# Fitting an antibody to the acidic and aromatic surface of a carrier domain

A binder for this carrier domain-containing protein from Streptomycetaceae had to cover exposed aromatic side chains set among aspartates and glutamates. Covering a ring can be favorable, but taking water from a neighboring carboxylate is costly unless another polar partner replaces it.

Target sequence: MTPRRRATPEESMHSSRIRTHAQAVWAKVLSTDVDDTTDFFESGGHSFAAMRITVLLDEALQTRTETQLLFDYPLFADYVAALTTSLDAPSLDPADRPQQ

Starting antibody Fv: VH: QVQLQQSDAELVKPGASVKISCKASGYTSILLNIHWVKQKPEQGLEWIGYIDLYYDKTKYNEKFKGKATLTADKSSSTAYMQLNSLTSEDSAVYFCKMRSVFYWGQGTTLTVSS VL: DIVMTQSQKFMSTSLGNRVSVTCKASQNIFIAVAWFQQKPGQSPKTLIYSATKRLSGVPDRFTGSGSGTDFTLTINNVQSEDLAEYFCQQSDRGVPTFGGGTKLEIK

Predicted complex (target, then binder):
């Protein structure tokens, strides 16, 4: 297994921008402070809130993501990592793209 | 592609402990949230909990707190579930899975018998 | 916890028919439902997520519908390999919970 390479400064700034938007949107929808260890469901999240987060983030980042991503990665840091990976990958219909 | 390989079936005596493993194979598995599910024929499926291999965070179904302990070895991409103080009620098939709903382990049958 | 109820434990049908498996949530779960197929001696296989979205590789004859509390998995043109048990699961909030399952028999 090849270890994940250390991010370059440009990649770190890209991920930081995604994290900043995600943190603001989660905090707004969940009405709470959000950090890397925040769990979506433990913070009162539910599927409608997940859809609201997804819509707001799609608008902020000018992209299309699936609400299922939040269900798959309910820990904030995991969600940001998964979202970042999804936005950097070749564009595929989520229904046609298996999760890694 | 990601696959989840679980340890072999176990036959154990009441009161013992058992540790079931779930090895993820596939390059990107380091970001895995591994979930554990119990299946009994008459009672269906029950969620036990999950472990985040990257952030070392666990969450348990309250019903299984004290019964199940979830751990992981990041270097081998392996999640573990230890079941303690075994009784016949713990006899079941145990699955690991990714929450993403795409990947289930093959199941590990646990039989608790005197 | 959210209770997921599959009111029919057994269903029987013939090849080529259309069959519908239902699932009712004890409270509004929006669209946070997944459907699984489990054949005898095998682990569950995901068919549908987010109530209607078919996983890649799942035949078109499987469709999901519903929102809120009432959800349906429809199998059109039933094939012999569709002999299995079908479960729903909610992921809306709290502890994920599963329906009791519906066993489909094919005559």
């Amino acid at each position: 297994m090849t270890p994940r390479r250390r991010a370059t400064p440009e990649e770190s700034m890209h991920s930081s921008r995604i994290r900043t938007h995600a943190q603001a949107v989660w905090a707004k929808v969940l009405s709470t402070d959000v950090d890397d260890t925040t769990d979506f469901f433990e913070s009162g999240g539910h599927s409608f809130a997940a859809m609201r987060i997804t819509v707001l983030l799609d608008e902020a980042l000018q992209t299309r993501t699936e609400t299922q991503l939040l269900f798959d990665y309910p820990l904030f840091a995991d969600y940001v990592a998964a979202l970042t990976t999804s936005l950097d990958a070749p564009s595929l219909d989520p229904a046609d793209r298996p999760q890694q | 592609q990601v696959q989840l390989q679980q340890s072999d079936a176990e036959l154990v005596k009441p009161g013992a402990s058992v540790k079931i493993s779930c090895k993820a194979s596939g390059y990107t598995s380091i970001l895995l949230n591994i979930h554990w599910v119990k299946q009994k024929p008459e009672q269906g499926l029950e969620w036990i909990g999950y472990i985040d291999l990257y952030y070392d965070k666990t969450k348990y179904n309250e019903k299984f707190k004290g019964k199940a302990t979830l751990t992981a070895d990041k270097s081998s991409s392996t999640a573990y579930m230890q079941l303690n103080s075994l009784t016949s009620e713990d006899s079941a098939v145990y699955f690991c899975k990714m929450r993403s709903v795409f990947y289930w382990g093959q199941g590990t049958t646990l039989t608790v018998s005197s | 916890d959210i209770v997921m109820t599959q009111s029919q434990k057994f269903m029987s049908t013939s090849l080529g028919n259309r069959v519908s498996v239902t699932c009712k949530a004890s409270q509004n779960i929006f669209i946070a439902v997944a459907w699984f197929q489990q054949k005898p001696g095998q682990s569950p296989k995901t068919l549908i997520y987010s109530a209607t979205k078919r996983l890649s590789g799942v035949p078109d004859r499987f469709t999901g519908s519903g929102s809120g509390t009432d959800f349906t998995l429809t199998i059109n043109n039933v094939q012999s390999e569709d002999l299995a048990e079908y479960f729903c699961q909610q992921s809306d909030r709290g502890v994920p919970t599963f329906g009791g399952g519906t066993k489909l028999e094919i005559k």

Every structure and effect reported here came from a computed assessment of the interface, and none was measured. Binder residues carry the prefix HC (heavy chain) or LC (light chain), and unprefixed residues are the target's. Numbering is sequential along each chain.

## The HC loops at Asp72 and Asp78

Trial 1 made the replacement HC S100M in CDR-H3, where the serine lay against Asp72 and hydrogen-bonded to it through its backbone. The predicted affinity conferred by HC S100M far exceeded that of the start, and the variant became the working design. HC Met100 kept the backbone bond while the pose shifted. HC Arg99 left Phe41 and Phe71 for a salt bridge with Asp72, HC Asn33 bonded to the Asp72 backbone, and HC Phe102 packed against that residue. The benefit probably came from this regrouping around the acid.

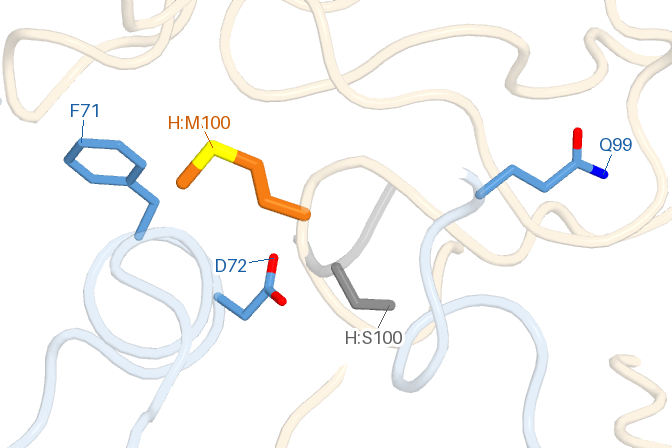
HC S100M near Phe71 and Asp72, with the old side chain gray, the new one orange and target residues blue. Throughout, dashed lines are the polar contacts of just the one model drawn; the text counts only contacts that most of the models share.

Trial 2 combined HC D52G/Y55E with LC S91G. HC Asp52 had rested on Leu75 and Asp78, uncomfortably near the latter's like charge. HC Tyr55 had bonded to Asp36 and touched Ala77, and LC Ser91 had met Phe71. With these replacements present, the binder's hold was predicted to loosen greatly. No reliable pose emerged, so any explanation is tentative, but the glycines removed side chains and the glutamate brought a new acid to an acidic edge.

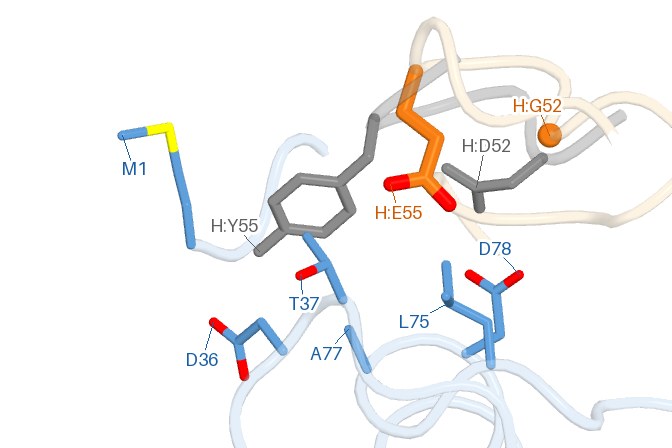
HC D52G/Y55E overlaid on the earlier pose, near Asp36, Leu75 and Asp78.

## The LC loops around Ser47

Trial 3 tested LC R54F/D92N. LC Arg54 had hydrogen-bonded to Gln99, and LC Asp92 to both the side chain and backbone of Ser47. Compared with the working design, the variant was expected to bind far more weakly. Its placement was uncertain. Phenylalanine lacks arginine's hydrogen-bonding groups, and neutral asparagine may have been a poorer partner for Ser47.

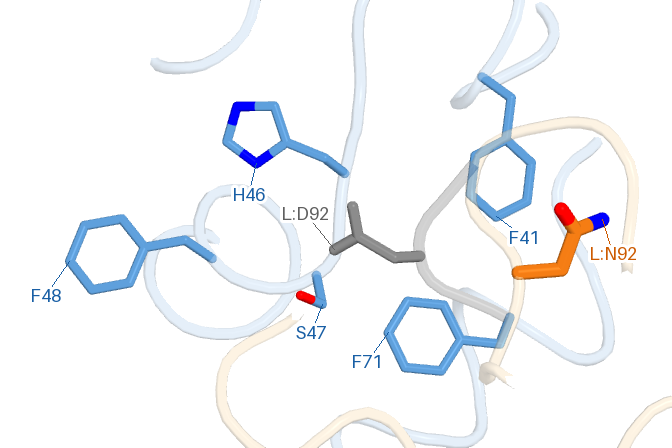
LC D92N overlaid on the earlier pose, beside His46 and Ser47.

Trial 4 joined HC T28H/D52M to LC D92Q, altering a threonine bonded to the target's Ser91, the aspartate near Asp78 and the aspartate holding Ser47. Next to the working design, this variant bound much worse in the prediction. The complex could not be modelled with confidence. The longer glutamine may have overshot Ser47, though either HC replacement could have been responsible.

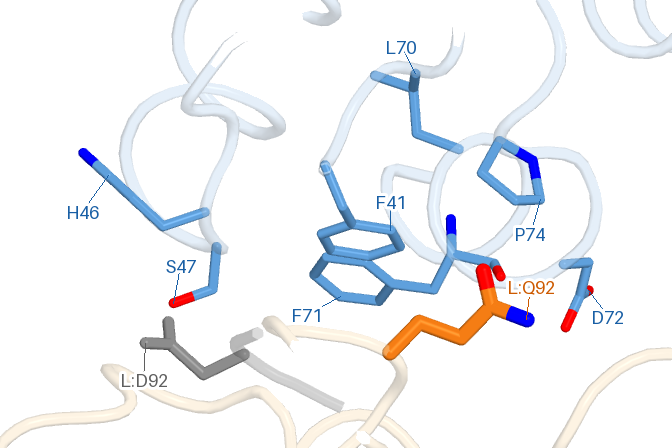
LC D92Q superimposed on the earlier pose, near Ser47 and Phe71.

Trial 5 made only LC F30L, at a CDR-L1 ring lying on Ser47 and Met51. The computed affinity roughly equaled that of the working design, and the replacement was not kept. Leucine covered both residues and also Phe48, suggesting that this patch needed no aromatic partner.

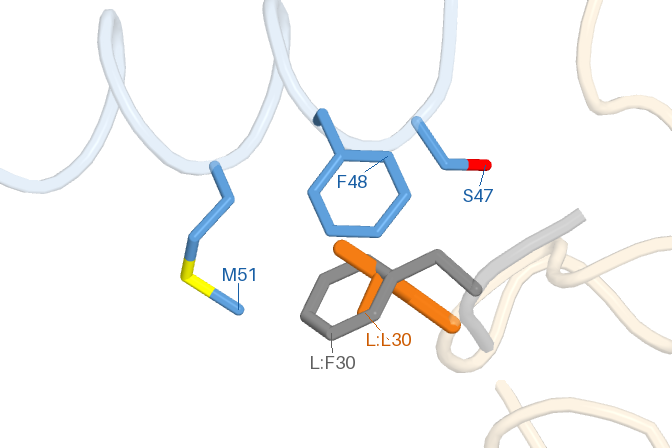
LC F30L against Ser47, Phe48 and Met51.

Trial 6 paired HC M100K with LC D92T, changing the residues bonded to Asp72 and Ser47, respectively. With both present, the modelled grip slackened sharply. The binder took a different pose, with the HC Lys100 backbone bonded to Glu42 and LC Thr92 just grazing Asp72. Both original attachments were gone, and the added positive charge evidently did not compensate.

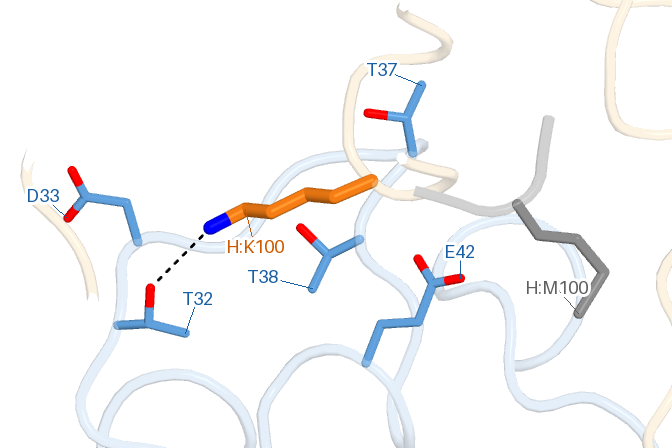
HC M100K near Thr37, Thr38 and Glu42, with the earlier binder superimposed on the variant's pose.

## The Leu75 edge and the Phe71 patch

Trial 7 introduced HC D52H/V101M. The aspartate had sat by Leu75 and Asp78, while the valine only brushed Gln68 and Asp72. Against the working design, the variant was predicted to bind far more weakly. No dependable pose was found. Two larger side chains may have crowded the loops, outweighing any relief of charge repulsion.

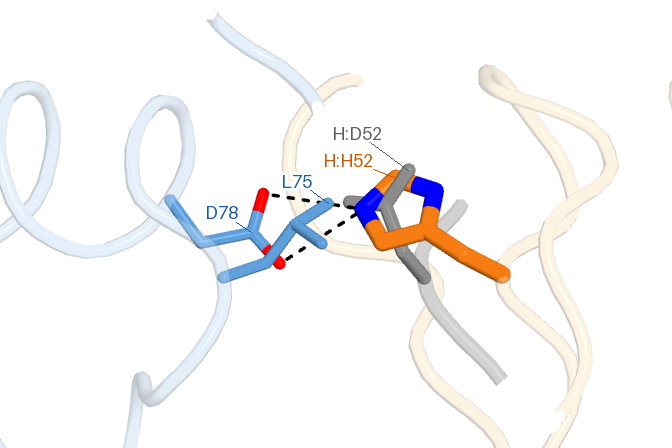
HC D52H beside Leu75 and Asp78.

Trial 8 combined HC Y55H, at the tyrosine touching Asp36 and Ala77, with LC S91Y, at the serine on Phe71. The variant was computed to bind better than the working design, and it took over that role. HC His55 packed on Leu75 and bonded to Asp78. LC Tyr91 covered Phe71 and Gln68 and bonded to the latter, while HC Met100 reached Phe41. Each new ring supplied both packing and a polar partner, which plausibly outweighed the lost links from HC Tyr50 to Asp39 and from HC Lys57 to Glu42 and Leu75. Their separate contributions remained unknown.

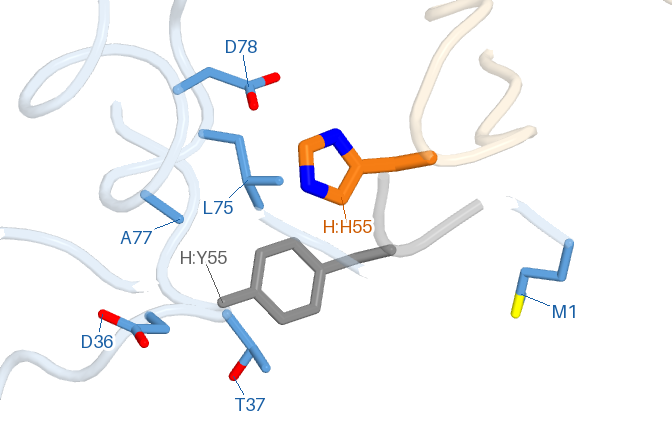
HC Y55H among Asp36, Leu75, Ala77 and Asp78.

Trial 9 tested LC F30S/A32Q. The phenylalanine had covered Ser47, Phe48 and Met51, and the alanine had lightly touched Ser47 and Phe71. The predicted affinity of this variant trailed that of the working design by a wide margin. LC Gln32 packed on Phe71, but LC Ser30 scarcely reached Ser47. The pose shifted, breaking the LC Ile29 backbone bond to Ser47 and the LC Lys53 salt bridge to Glu66. Uncovering the hydrophobic patch was a likely cost, and the bulkier glutamine may have displaced the loop.

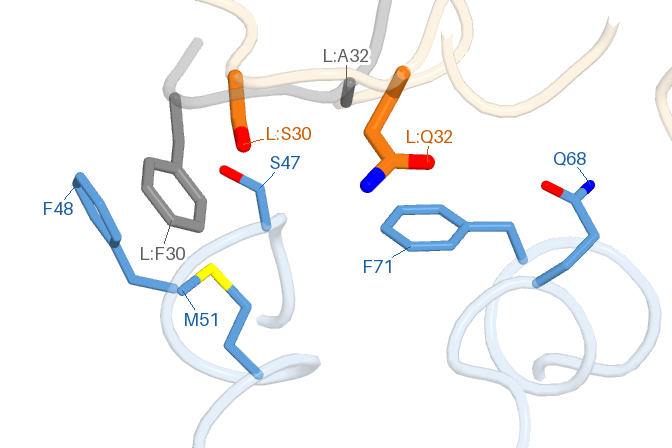
LC F30S/A32Q near Ser47, Phe48, Met51 and Phe71.

## The flanks and center of the site

Trial 10 brought together HC D52Q and LC F30L/R93N. HC Asp52 still faced Asp78, LC Phe30 covered its patch, and LC Arg93 skimmed Phe41, Gly45 and His46. With these replacements, the hold on the target was predicted to tighten, and all three entered the working design. HC Gln52 bonded to Asp78, LC Leu30 kept the ring's contacts, and LC Asn93 stayed marginal. HC Lys57 regained Glu42, while HC Arg99 traded its Asp72 salt bridge for packing and a hydrogen bond with Tyr73. Turning repulsion into a hydrogen bond seemed the likeliest benefit, although HC D52Q was not tested alone.

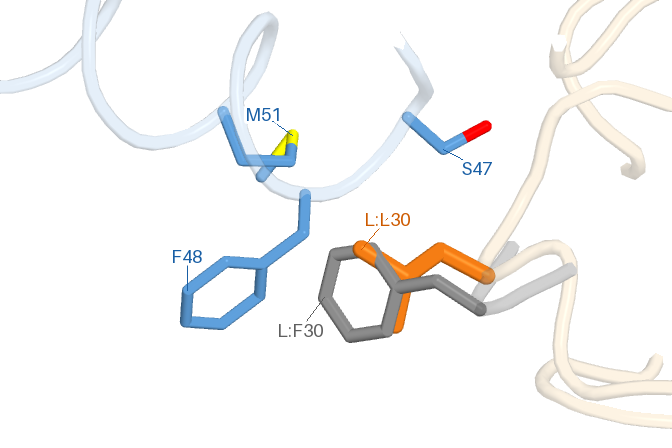
LC F30L facing Ser47, Phe48 and Met51.

Trial 11 paired HC M100Y with LC L30Q. The methionine had rested on Phe41, and the leucine on Ser47, Phe48 and Met51. Set against the working design, the variant was expected to bind more weakly. HC Tyr100 lost Phe41 and hardly met Asp72, perhaps because a rigid ring could not follow methionine's path. LC Gln30 kept the leucine's contacts but put an amide on a largely nonpolar surface. A new backbone bond from LC Asp92 to Ser47 did not make up the difference.

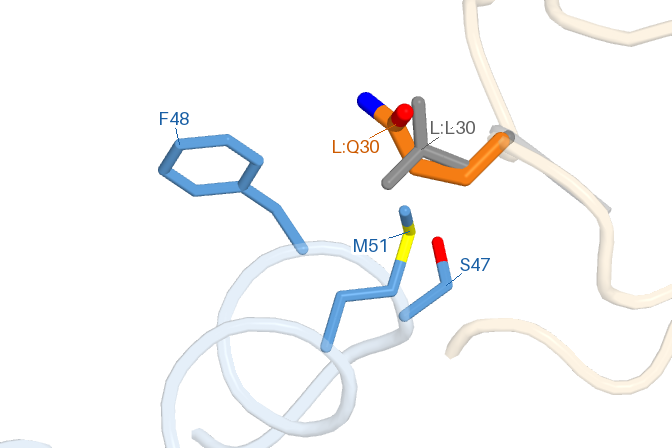
LC L30Q beside Ser47, Phe48 and Met51.

Trial 12 combined HC N33Q/R99Y with LC D92Y. HC Asn33 had bonded to the Asp72 backbone, HC Arg99 to Tyr73 and the Ala95 backbone, and LC Asp92 to Ser47. Relative to the working design, predicted binding was much worse. The model gave no trustworthy arrangement, plausibly because three polar attachments were disturbed at once.

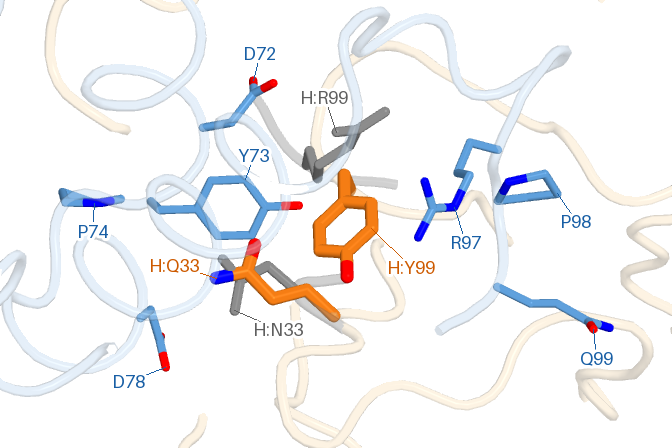
HC N33Q/R99Y near Asp72, Tyr73 and Pro74.

## Contacts around the rim

Trial 13 made HC Y27H, at a CDR-H1 tyrosine that only grazed Gln99. Its computed affinity about matched that of the working design, which stayed unchanged. The histidine made no consistent target contact, so this position probably contributed little.

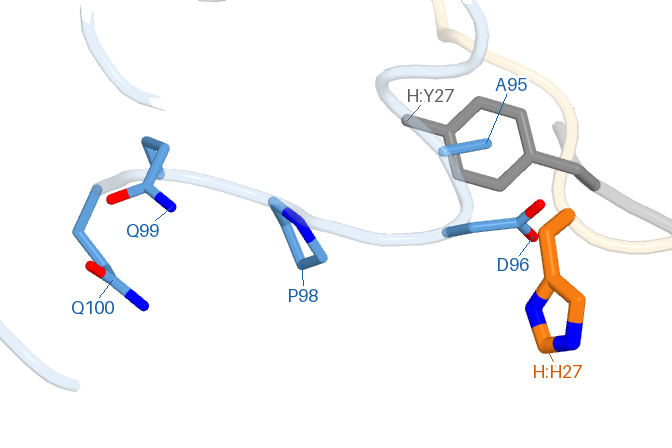
HC Y27H near Pro98 and Gln99.

Trial 14 tested HC Q52L/H55N with LC D92S. Both HC residues had bonded to Asp78, the histidine also covering Leu75, and the aspartate had held Ser47. With this set present, the hold was predicted to loosen. HC Leu52 packed on Tyr73 and Asp78 without a hydrogen bond, HC Asn55 kept Asp78 but lost Leu75, and LC Ser92 bonded to Ser47 only backbone to backbone. HC Tyr103 also lost its bond to Asp96. The thinner polar network apparently cost more than was gained from HC Arg99 bridging to Asp72 and LC Ile31 touching Met51.

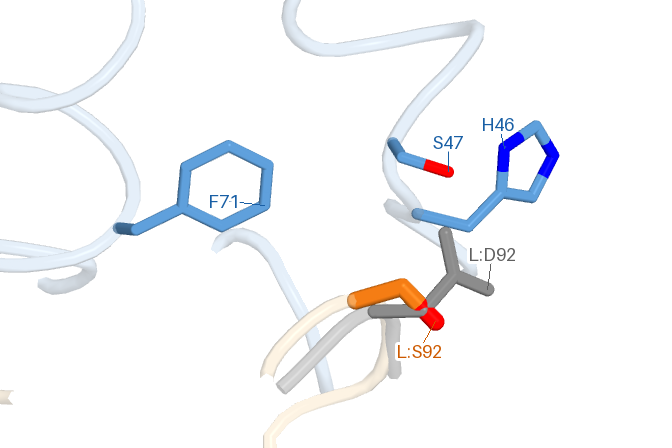
LC D92S beside His46, Ser47 and Phe71.

Trial 15 made LC Y49D, at a framework tyrosine packed on Gln68. Compared with the working design, the variant was modelled as the weaker binder. The short aspartate hardly reached Gln68. HC Met100, HC Phe102 and LC Ala32 lost their packing on Phe41, Asp72 and Phe71, respectively, although HC Arg99 gained a salt bridge with Asp72. The ring probably helped seat the surrounding loops, and another acid was unlikely to suit this surface.

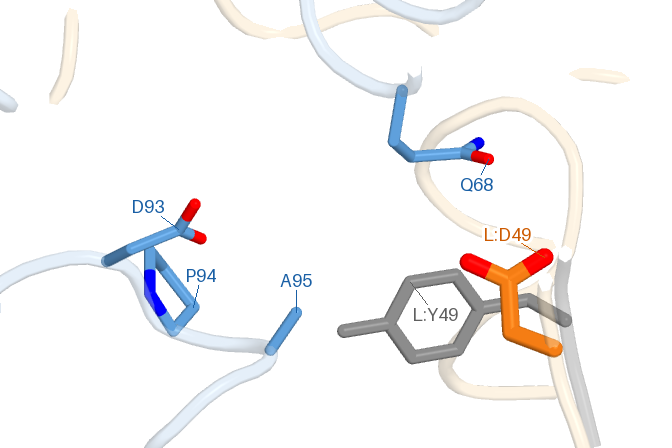
LC Y49D near Gln68 and Asp93.

## What the target asked of a binder

The best design came from trial 10 and carried HC D52Q/Y55H/S100M and LC F30L/S91Y/R93N. Its interface was modelled confidently, and its predicted binding was far stronger than that of the start.

Final sequence: VH: QVQLQQSDAELVKPGASVKISCKASGYTSILLNIHWVKQKPEQGLEWIGYIQLYHDKTKYNEKFKGKATLTADKSSSTAYMQLNSLTSEDSAVYFCKMRMVFYWGQGTTLTVSS VL: DIVMTQSQKFMSTSLGNRVSVTCKASQNILIAVAWFQQKPGQSPKTLIYSATKRLSGVPDRFTGSGSGTDFTLTINNVQSEDLAEYFCQQYDNGVPTFGGGTKLEIK

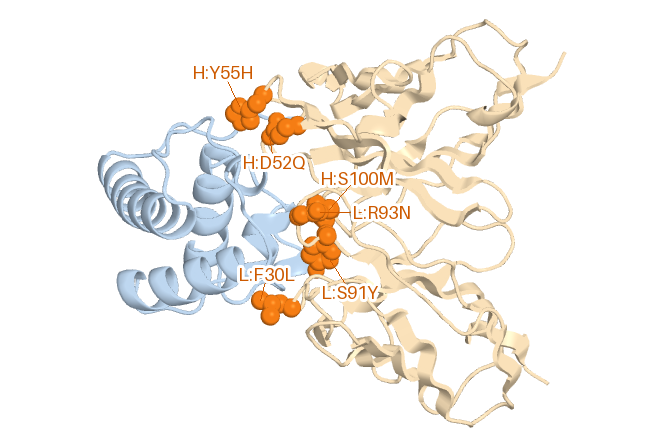
The final complex, with the target pale blue, the binder pale orange and side chains that differ from the start as orange spheres.

The predictions favored nonpolar cover for the exposed hydrophobic residues: methionine at HC 100 by Phe41, and leucine or phenylalanine at LC 30 over Phe48 and Met51. They also favored tyrosines at LC 49 and LC 91 around Gln68 and Phe71. On the acidic side, the preferred design offered Asp78 hydrogen bonds from HC Gln52 and HC His55, and met Glu42 with HC Lys57 and HC Lys59. HC Asn33, HC Arg99 and HC Phe102 surrounded Asp72, and LC Asp92 held Ser47.

Every variant that replaced LC Asp92 fared worse in the predictions, though each carried other replacements too. With the same caveat, the predictions disfavored small or polar residues at LC 30, lysine or tyrosine at HC 100, glutamate at HC 55, and glycine, methionine, histidine or leucine at HC 52. The clearest single change to avoid was exchanging the LC Tyr49 ring for an acid.